Interviewer: The target is arsenate reductase from the Terrabacteria group: MITIYTTPSCSSCRKAKKWLDEHKVAYEEKNLFNHRIDDTDIEMMLHHAENGFDDIISTRSKVFKEQELEVEDMSVSELKNFIINHPSVLKRPIIVDAKRMQVGYNDEEIRVFIPKKLREMIMRENSEEDFTHYEDTLSRYFATIDTNETDKE

The starting design is a 69-residue minibinder: NNPYADLSKSEKERRARAARKEFDYYQKKAKKVDKRFQRGESGKELKDLEDYYQDEMFYYSTIIYLLRQ

Predicted starting complex, target first:
């Protein structure tokens, strides 16, 4: 399951959701004003972060200056608690599933959230200029998932 | 620390209403900025304006949260 962390009226968040909707990629949206992020949310992000907290927070956020805090002086536990209490430091959107994470919106990088088998079917059955077969490709892909439930010896 | 912890219930409610009004004001502003992006506008100044309104919404959202503790 793909999770996207957003705020309302965020242009990059809107672009990411639009792309996912247009490509029929299922996701759960967590609006940072309504969803109080917790330790589980942050650990999932950090699991995929190659550069640790630098991948998911803006250290130039005014909240750090207002609190007179230096990120370098904070323990991992302290910084996680700080993010939970000040989600404004999180970069947006953050798009994450069990295997990968993307921070921000990029129309080439977001394609990794389409399963590899489906991406291969799209490329075989469609072209860059002609996506008229995309809905048919999706239908065949999901049919292959359902046939795995059929006993065929 | 919660700087609002010692306020009376009525004062907490009054401040929460005021903060909600401010949040709503900046949310309306952020929606207008996003519509400019949707029309094809771009650039650092527009992005900075979006970031400013997002920060204001978070500021008042945090106040509302703390007042509920």
């Amino acid at each position: 399951m793909i999770t996207i962390y957003t705020t309302p009226s965020c242009s990059s968040c809107r672009k990411a959701k639009k792309w996912l909707d247009e490509h029929k990629v299922a996701y759960e949206e967590k609006n940072l004003f309504n969803h109080r992020i917790d330790d589980t949310d942050i650990e999932m992000m950090l699991h995929h972060a190659e550069n640790g907290f630098d991948d998911i927070i803006s250290t130039r956020s005014k909240v750090f200056k207002e609190q007179e805090l230096e990120v370098e002086d904070m323990s991992v536990s302290e910084l996680k608690n700080f993010i939970i209490n000040h989600p404004s430091v999180l970069k947006r959107p953050i798009i994450v599933d069990a295997k990968r994470m993307q921070v921000g919106y990029n129309d080439e990088e977001i394609r990794v959230f389409i399963p590899k088998k489906l991406r291969e079917m799209i490329m075989r059955e469609n072209s860059e200029e002609d996506f008229t077969h995309y809905e048919d490709t999706l239908s065949r892909y999901f049919a292959t998932i359902d046939t795995n439930e059929t006993d065929k010896e | 620390n919660n700087p609002y912890a010692d306020l009376s219930k009525s004062e907490k409610e009054r401040r929460a209403r005021a903060a909600r009004k401010e949040f709503d004001y900046y949310q309306k502003k952020a929606k207008k900025v996003d519509k400019r992006f949707q029309r094809g506008e771009s650039g650092k100044e527009l992005k900075d304006l979006e970031d400013y309104y997002q920060d204001e919404m978070f500021y008042y959202s945090t106040i509302i949260y703390l007042l509920r503790q």

Where do they meet?

Designer: Two binder helices face a site that includes the target's loop residues T7 to C10, L32, F33 and R36, and its helical residues S11, R14, K62, P87 and S88. Every structure here, and every gain, loss or lack of change, is computed rather than measured.

Interviewer: The first variant is E56->F. On the binder's second helix, E56 forms a salt bridge with target K62. What happens?

Designer: The edit is predicted to be harmful. No reliable binding arrangement emerges, but phenylalanine cannot pair with lysine's positive charge, so losing the bridge is the likely cost.

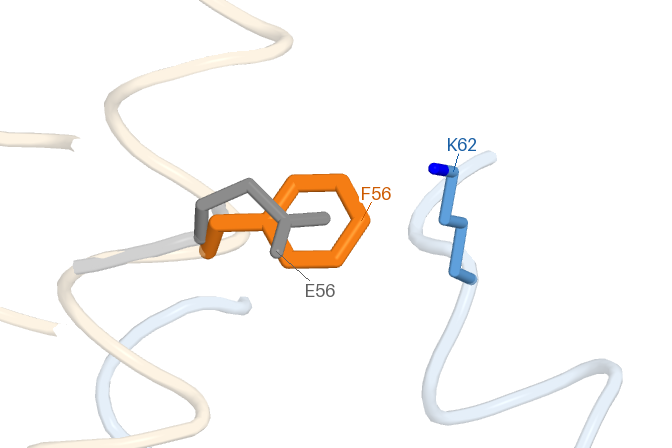
E56->F is shown beside target K62, with the old side chain gray, the new one orange and the target blue. The close-ups each come from a single predicted structure, whose polar contacts are dashed; only those that persist from model to model count as bonds in the text.

Interviewer: What about E50->L with D55->Q? On that same helix, E50 hydrogen-bonds to the backbone and side chain of target S11, while D55 rests against target K62.

Designer: Together they are predicted to be very harmful, and the binder cannot be placed with confidence. Leucine's side chain cannot form hydrogen bonds, which may matter, though this variant doesn't separate the edits.

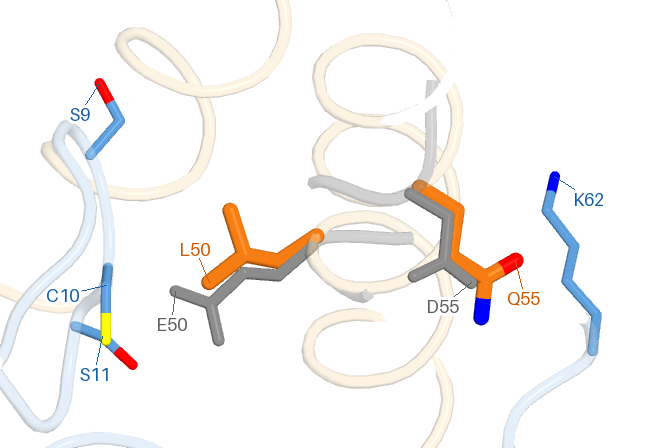
E50->L and D55->Q are overlaid on the earlier pose, near target S9, C10, S11 and K62.

Interviewer: And E50->W alone, replacing the glutamate that bonds to target S11?

Designer: That is predicted to be very harmful too, with the pose left uncertain. A bulky indole probably cannot reproduce the way a carboxylate accepts hydrogen bonds.

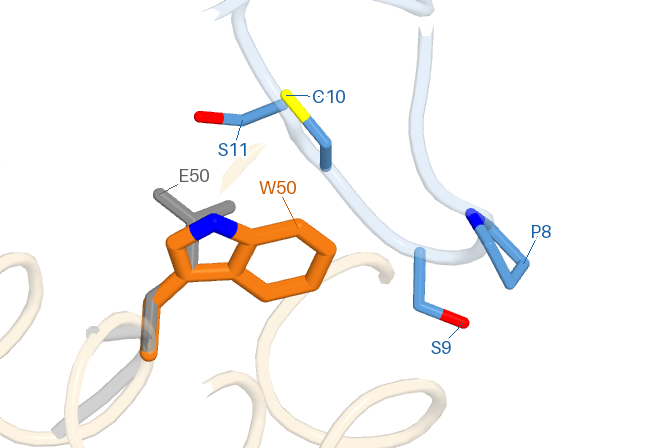
E50->W is overlaid on the earlier pose, near target P8 to S11.

Interviewer: E50->R offers target S11 a different charged partner. How does it fare?

Designer: Again the prediction is strongly harmful, without a dependable pose. Arginine is positive and donates hydrogen bonds, so I infer that this spot wants an acceptor, a negative charge, or both.

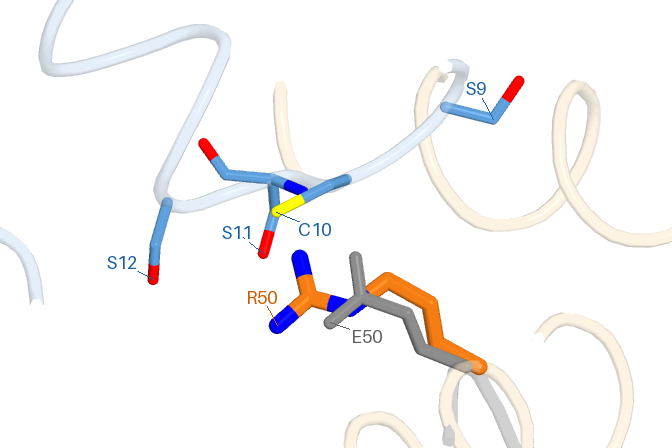
E50->R is overlaid on the earlier pose, near target S9 to S12.

Interviewer: On the binder's first helix, Q38 lies against target R14. What does Q38->N do?

Designer: It is predicted to be harmless but no better, so the start remains the running best. N38 hydrogen-bonds to target R14. Elsewhere, binder E50 settles against target S11, binder D55 forms a salt bridge with target R92, and binder Y59 meets target K62. Those additions bring no evident benefit, and either amide seems acceptable.

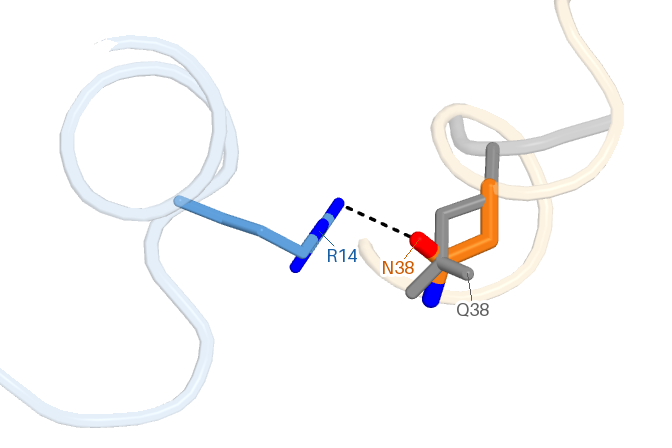
Q38->N is shown with target R14.

Interviewer: And Q38->D, at that same contact with target R14?

Designer: This one is predicted to be harmful, and its placement is unresolved. An acid beside arginine sounds attractive, but it might repel the binder's nearby D34.

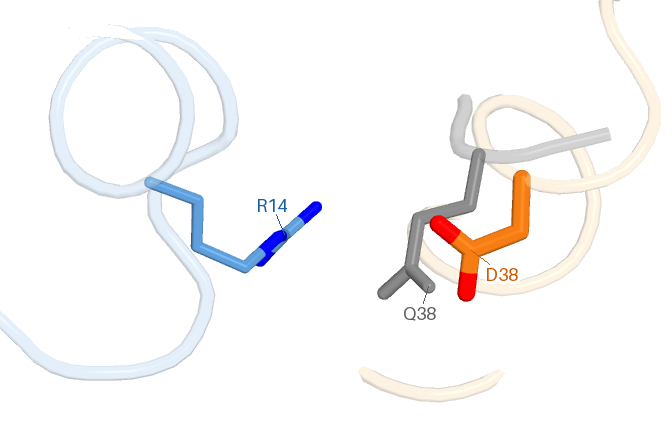
Q38->D appears beside target R14.

Interviewer: D55->E lengthens the binder acid that leans on target K62. What follows?

Designer: The edit is predicted to be helpful, and this variant becomes the running best. E55 hydrogen-bonds to target S61, plausibly because the extra methylene brings its carboxylate within reach.

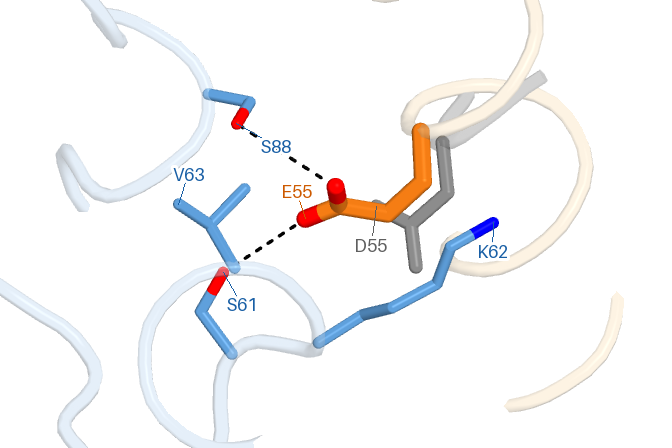
D55->E is shown among target S61, K62, V63 and S88.

Interviewer: Near the end of the binder's second helix, Y65 sits against target R36. What about Y65->D?

Designer: The predicted effect is neutral, so tyrosine stays. D65 has no persistent target contact, suggesting that the ring's contribution is modest.

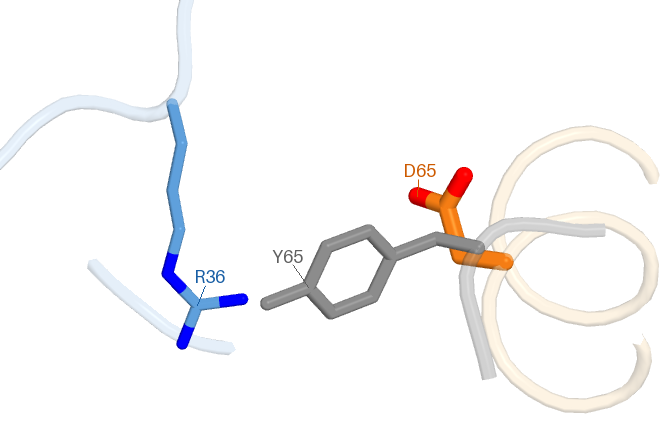
Y65->D is shown near target R36.

Interviewer: F37->W enlarges a first-helix ring that covers target S11. Does that matter?

Designer: It is predicted to be harmless, with no advantage to carry forward. W37 still covers that serine, and binder D34 gains contact with target S9. Either aromatic ring apparently serves.

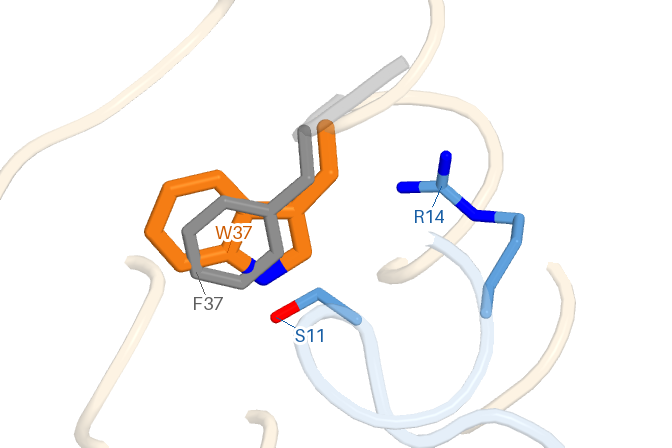
F37->W appears with target S11 and R14.

Interviewer: Binder T62, on the second helix, has no lasting target contact. How does T62->N do?

Designer: It is predicted to be helpful and joins the running best. N62 only grazes target R36 and N85. An amide may suit those polar neighbours, but such faint contacts don't really explain the gain.

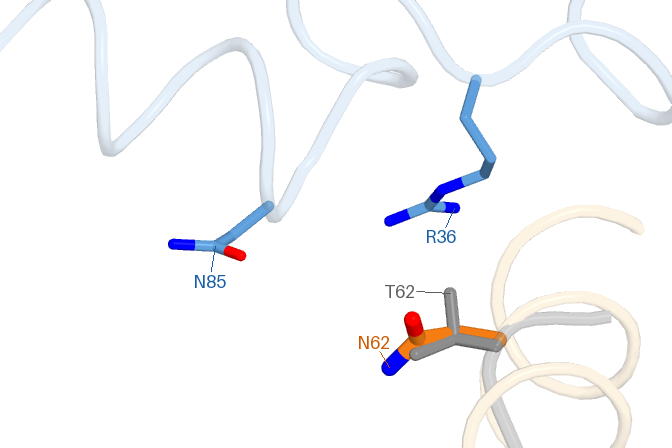
T62->N is shown with target R36 and N85.

Interviewer: Next door, the binder's own S61 touches target F33. What comes of S61->N?

Designer: The prediction is helpful, so the running best takes this edit too. N61 keeps the contact and hydrogen-bonds to the backbone of target F33. The longer amide probably reaches a group that serine cannot.

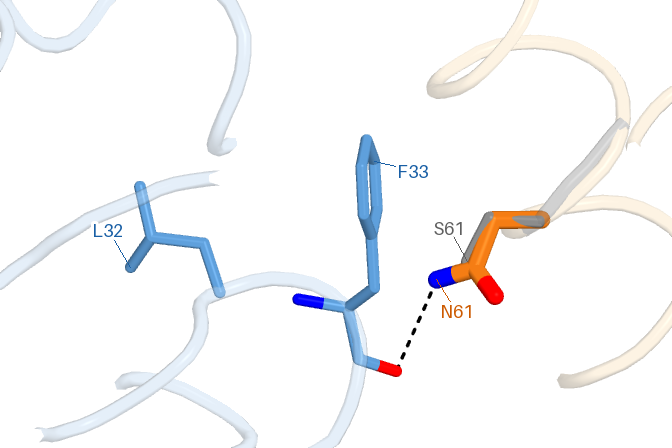
Binder S61->N appears beside target L32 and F33.

Interviewer: On the binder's first helix, D34 contacts target S11 and R14, forming a salt bridge with the arginine. What about D34->R?

Designer: Reversing that charge is predicted to be very harmful. R34 lies along target S9, C10, S11 and R14, but puts positive charge next to positive charge, and binder Q54 loses its hydrogen bond to the backbone of target S9. Repulsion and lost bonds likely outweigh the wider contact.

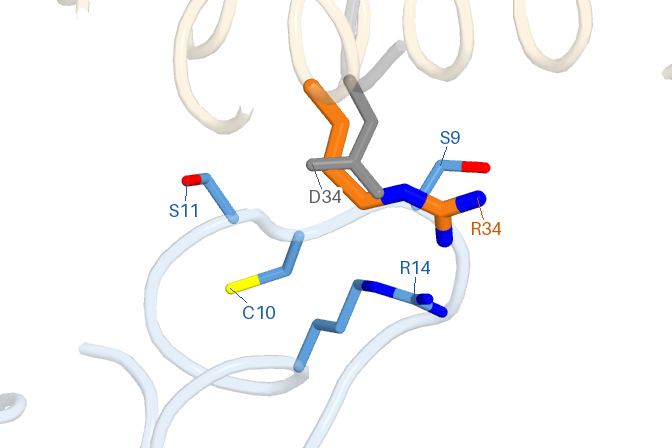
D34->R is shown among target S9, C10, S11 and R14.

Interviewer: E50->K returns to the binder glutamate that hydrogen-bonds to target S11. How does lysine do?

Designer: It is predicted to be severely harmful, and no trustworthy pose results. Like every other replacement here, its side chain cannot accept those hydrogen bonds, which is the likeliest shared explanation.

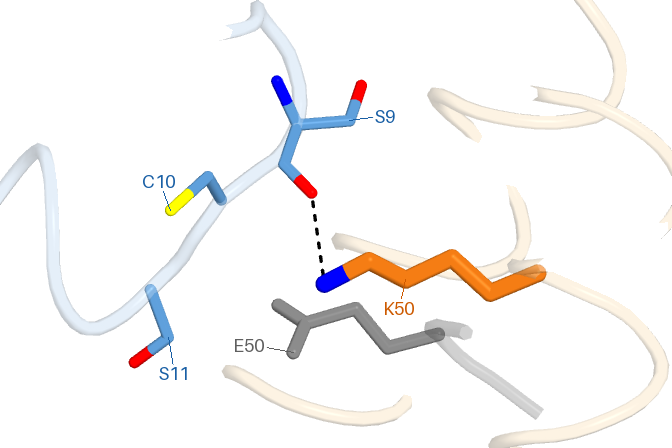
E50->K appears near target S9, C10 and S11.

Interviewer: What about K47->Q, at a second-helix position with no regular partner on the target?

Designer: That is predicted to make no real difference, and it isn't kept. Q47 brushes target S11, and binder E50 gains contact with target C10. Position 47 seems peripheral.

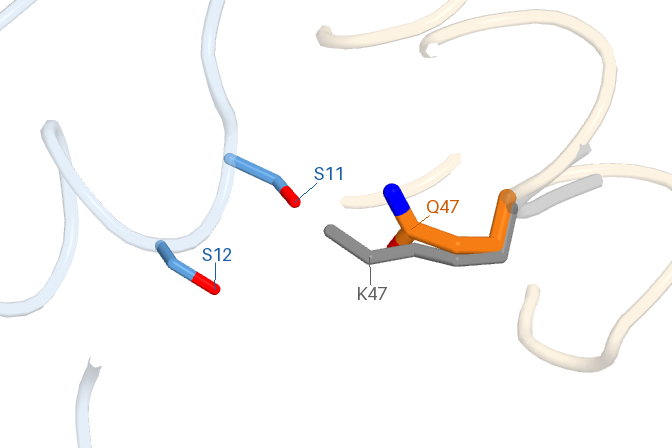
K47->Q is shown near target S11 and S12.

Interviewer: Q27->W comes with Y59->E. On the binder's first helix, Q27 just skims target P8 and S9, while Y59 on the second has no stable contact. What is the result?

Designer: The pair is predicted to be helpful, and both enter the running best. W27 rests on target P8 and hydrogen-bonds to target S9, while E59 forms a salt bridge with target K62. Aromatic rings often sit well on proline, and an acid complements lysine, so either edit or both could be responsible.

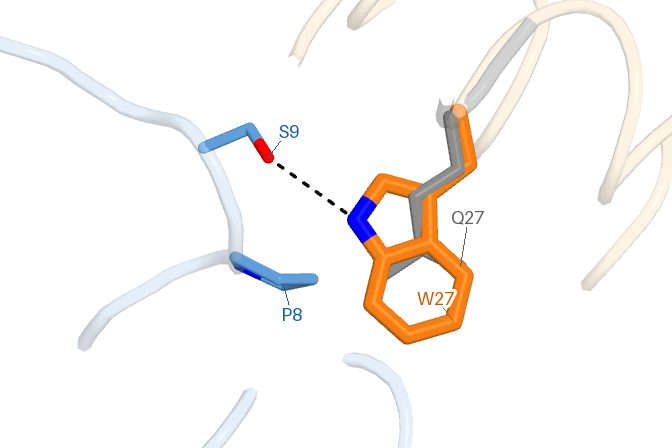
Q27->W appears with target P8 and S9.

Interviewer: How about A30->L with E55->I? The binder's first-helix A30 lightly touches target S9, and its E55 now lies against target K62.

Designer: This combination is predicted to be harmful and is dropped. L30 meets target S9, and I55 stays against target K62. Binder E59 gains contact with target V63 and hydrogen bonds to target H86 and S88. However, binder W27 loses its bond to target S9, and binder D34 loses its packing against target S11 and R14. Those losses may dominate, though neither edit can be blamed alone.

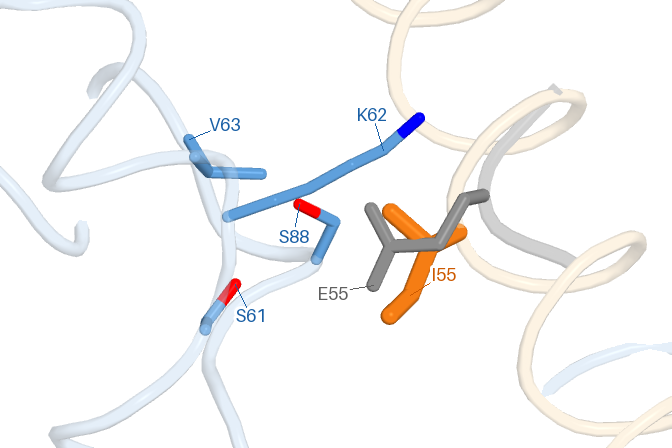
E55->I is shown among target S61, K62, V63 and S88.

Interviewer: F37->L replaces the binder ring lying over target S11. What does that do?

Designer: Leucine is predicted to be harmful here, so phenylalanine stays. L37 makes only glancing contact with target S11 and R14. Since tryptophan is tolerated, the position probably needs a large ring's reach or flat face.

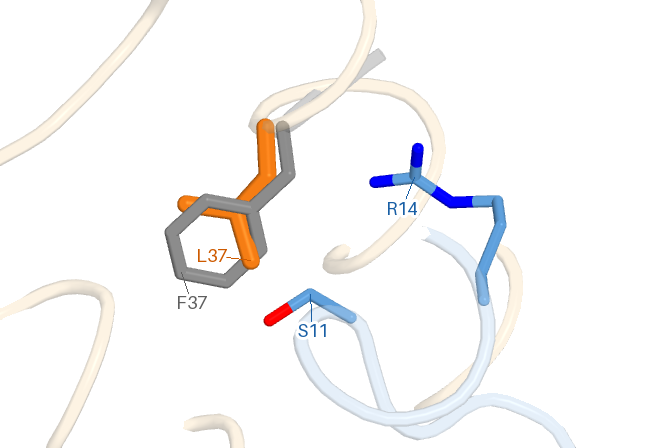
F37->L appears beside target S11 and R14.

Interviewer: And Y65->F, which takes the hydroxyl off the binder ring next to target R36?

Designer: It is predicted to be harmless, leaving the running best unchanged. F65 keeps the contact with that arginine, so the hydroxyl looks dispensable.

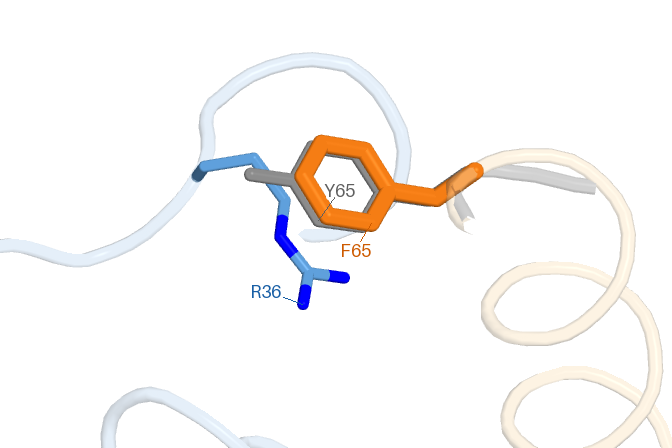
Y65->F is shown with target R36.

Interviewer: On the binder's second helix, Q54 hydrogen-bonds to target T7 and the backbone of target P8 and S9. What happens with Q54->T?

Designer: The edit is predicted to be harmful and isn't kept. T54 touches target T7 without those bonds, and binder F58 loses contact with target R92. Threonine is probably too short to span the loop as glutamine does.

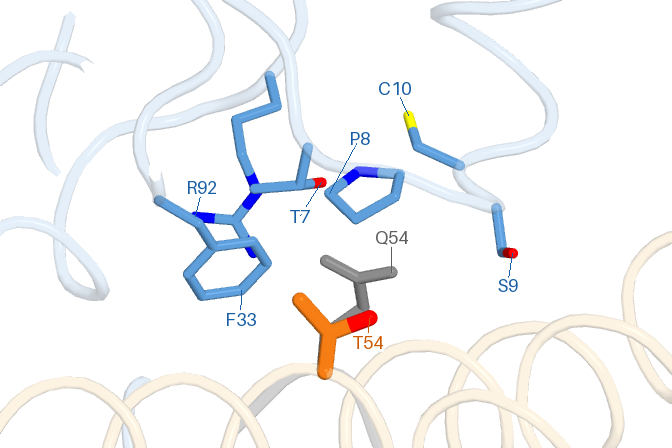
Q54->T is shown with target T7 to C10, F33 and R92.

Interviewer: Which design is best overall?

Designer: The one carrying Q27->W, D55->E, Y59->E, S61->N and T62->N, which is predicted to be far better than the start. In its confidently modelled interface, binder N62 hydrogen-bonds to target R36, and binder E55 rests against target K62. Its sequence is: NNPYADLSKSEKERRARAARKEFDYYWKKAKKVDKRFQRGESGKELKDLEDYYQEEMFEYNNIIYLLRQ

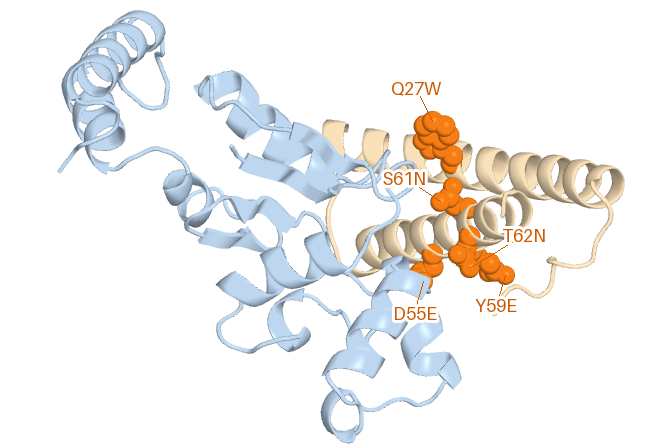
The whole final complex shows the target in pale blue and the binder in pale orange, with side chains that differ from the start as orange spheres.

Interviewer: What does this target want from a binder?

Designer: Along the target's T7 to R14 stretch, the predictions favor well-matched polar groups: glutamate at binder position 50 for target S11, glutamine at 54 for the loop backbone, and aspartate at 34 for target R14. Nearby, they favor a large aromatic ring at binder position 37 and a neutral amide at 38.

Around target F33, binder F23, M57 and F58 supply hydrophobic packing, though no variant tests them. Asparagines are favored at binder positions 61 and 62, facing the backbone of target F33 and target R36 respectively. Near target K62, the predictions favor glutamates at binder positions 55 and 56. Binder W27 and E59 are supported only as a pair, while positions 47 and 65 tolerate the edits tried.

Above all, the predictions argue against replacing binder E50 or making position 34 positive. They also disfavor giving up the salt bridge at 56, shortening 54, removing the ring at 37, or placing aspartate at 38.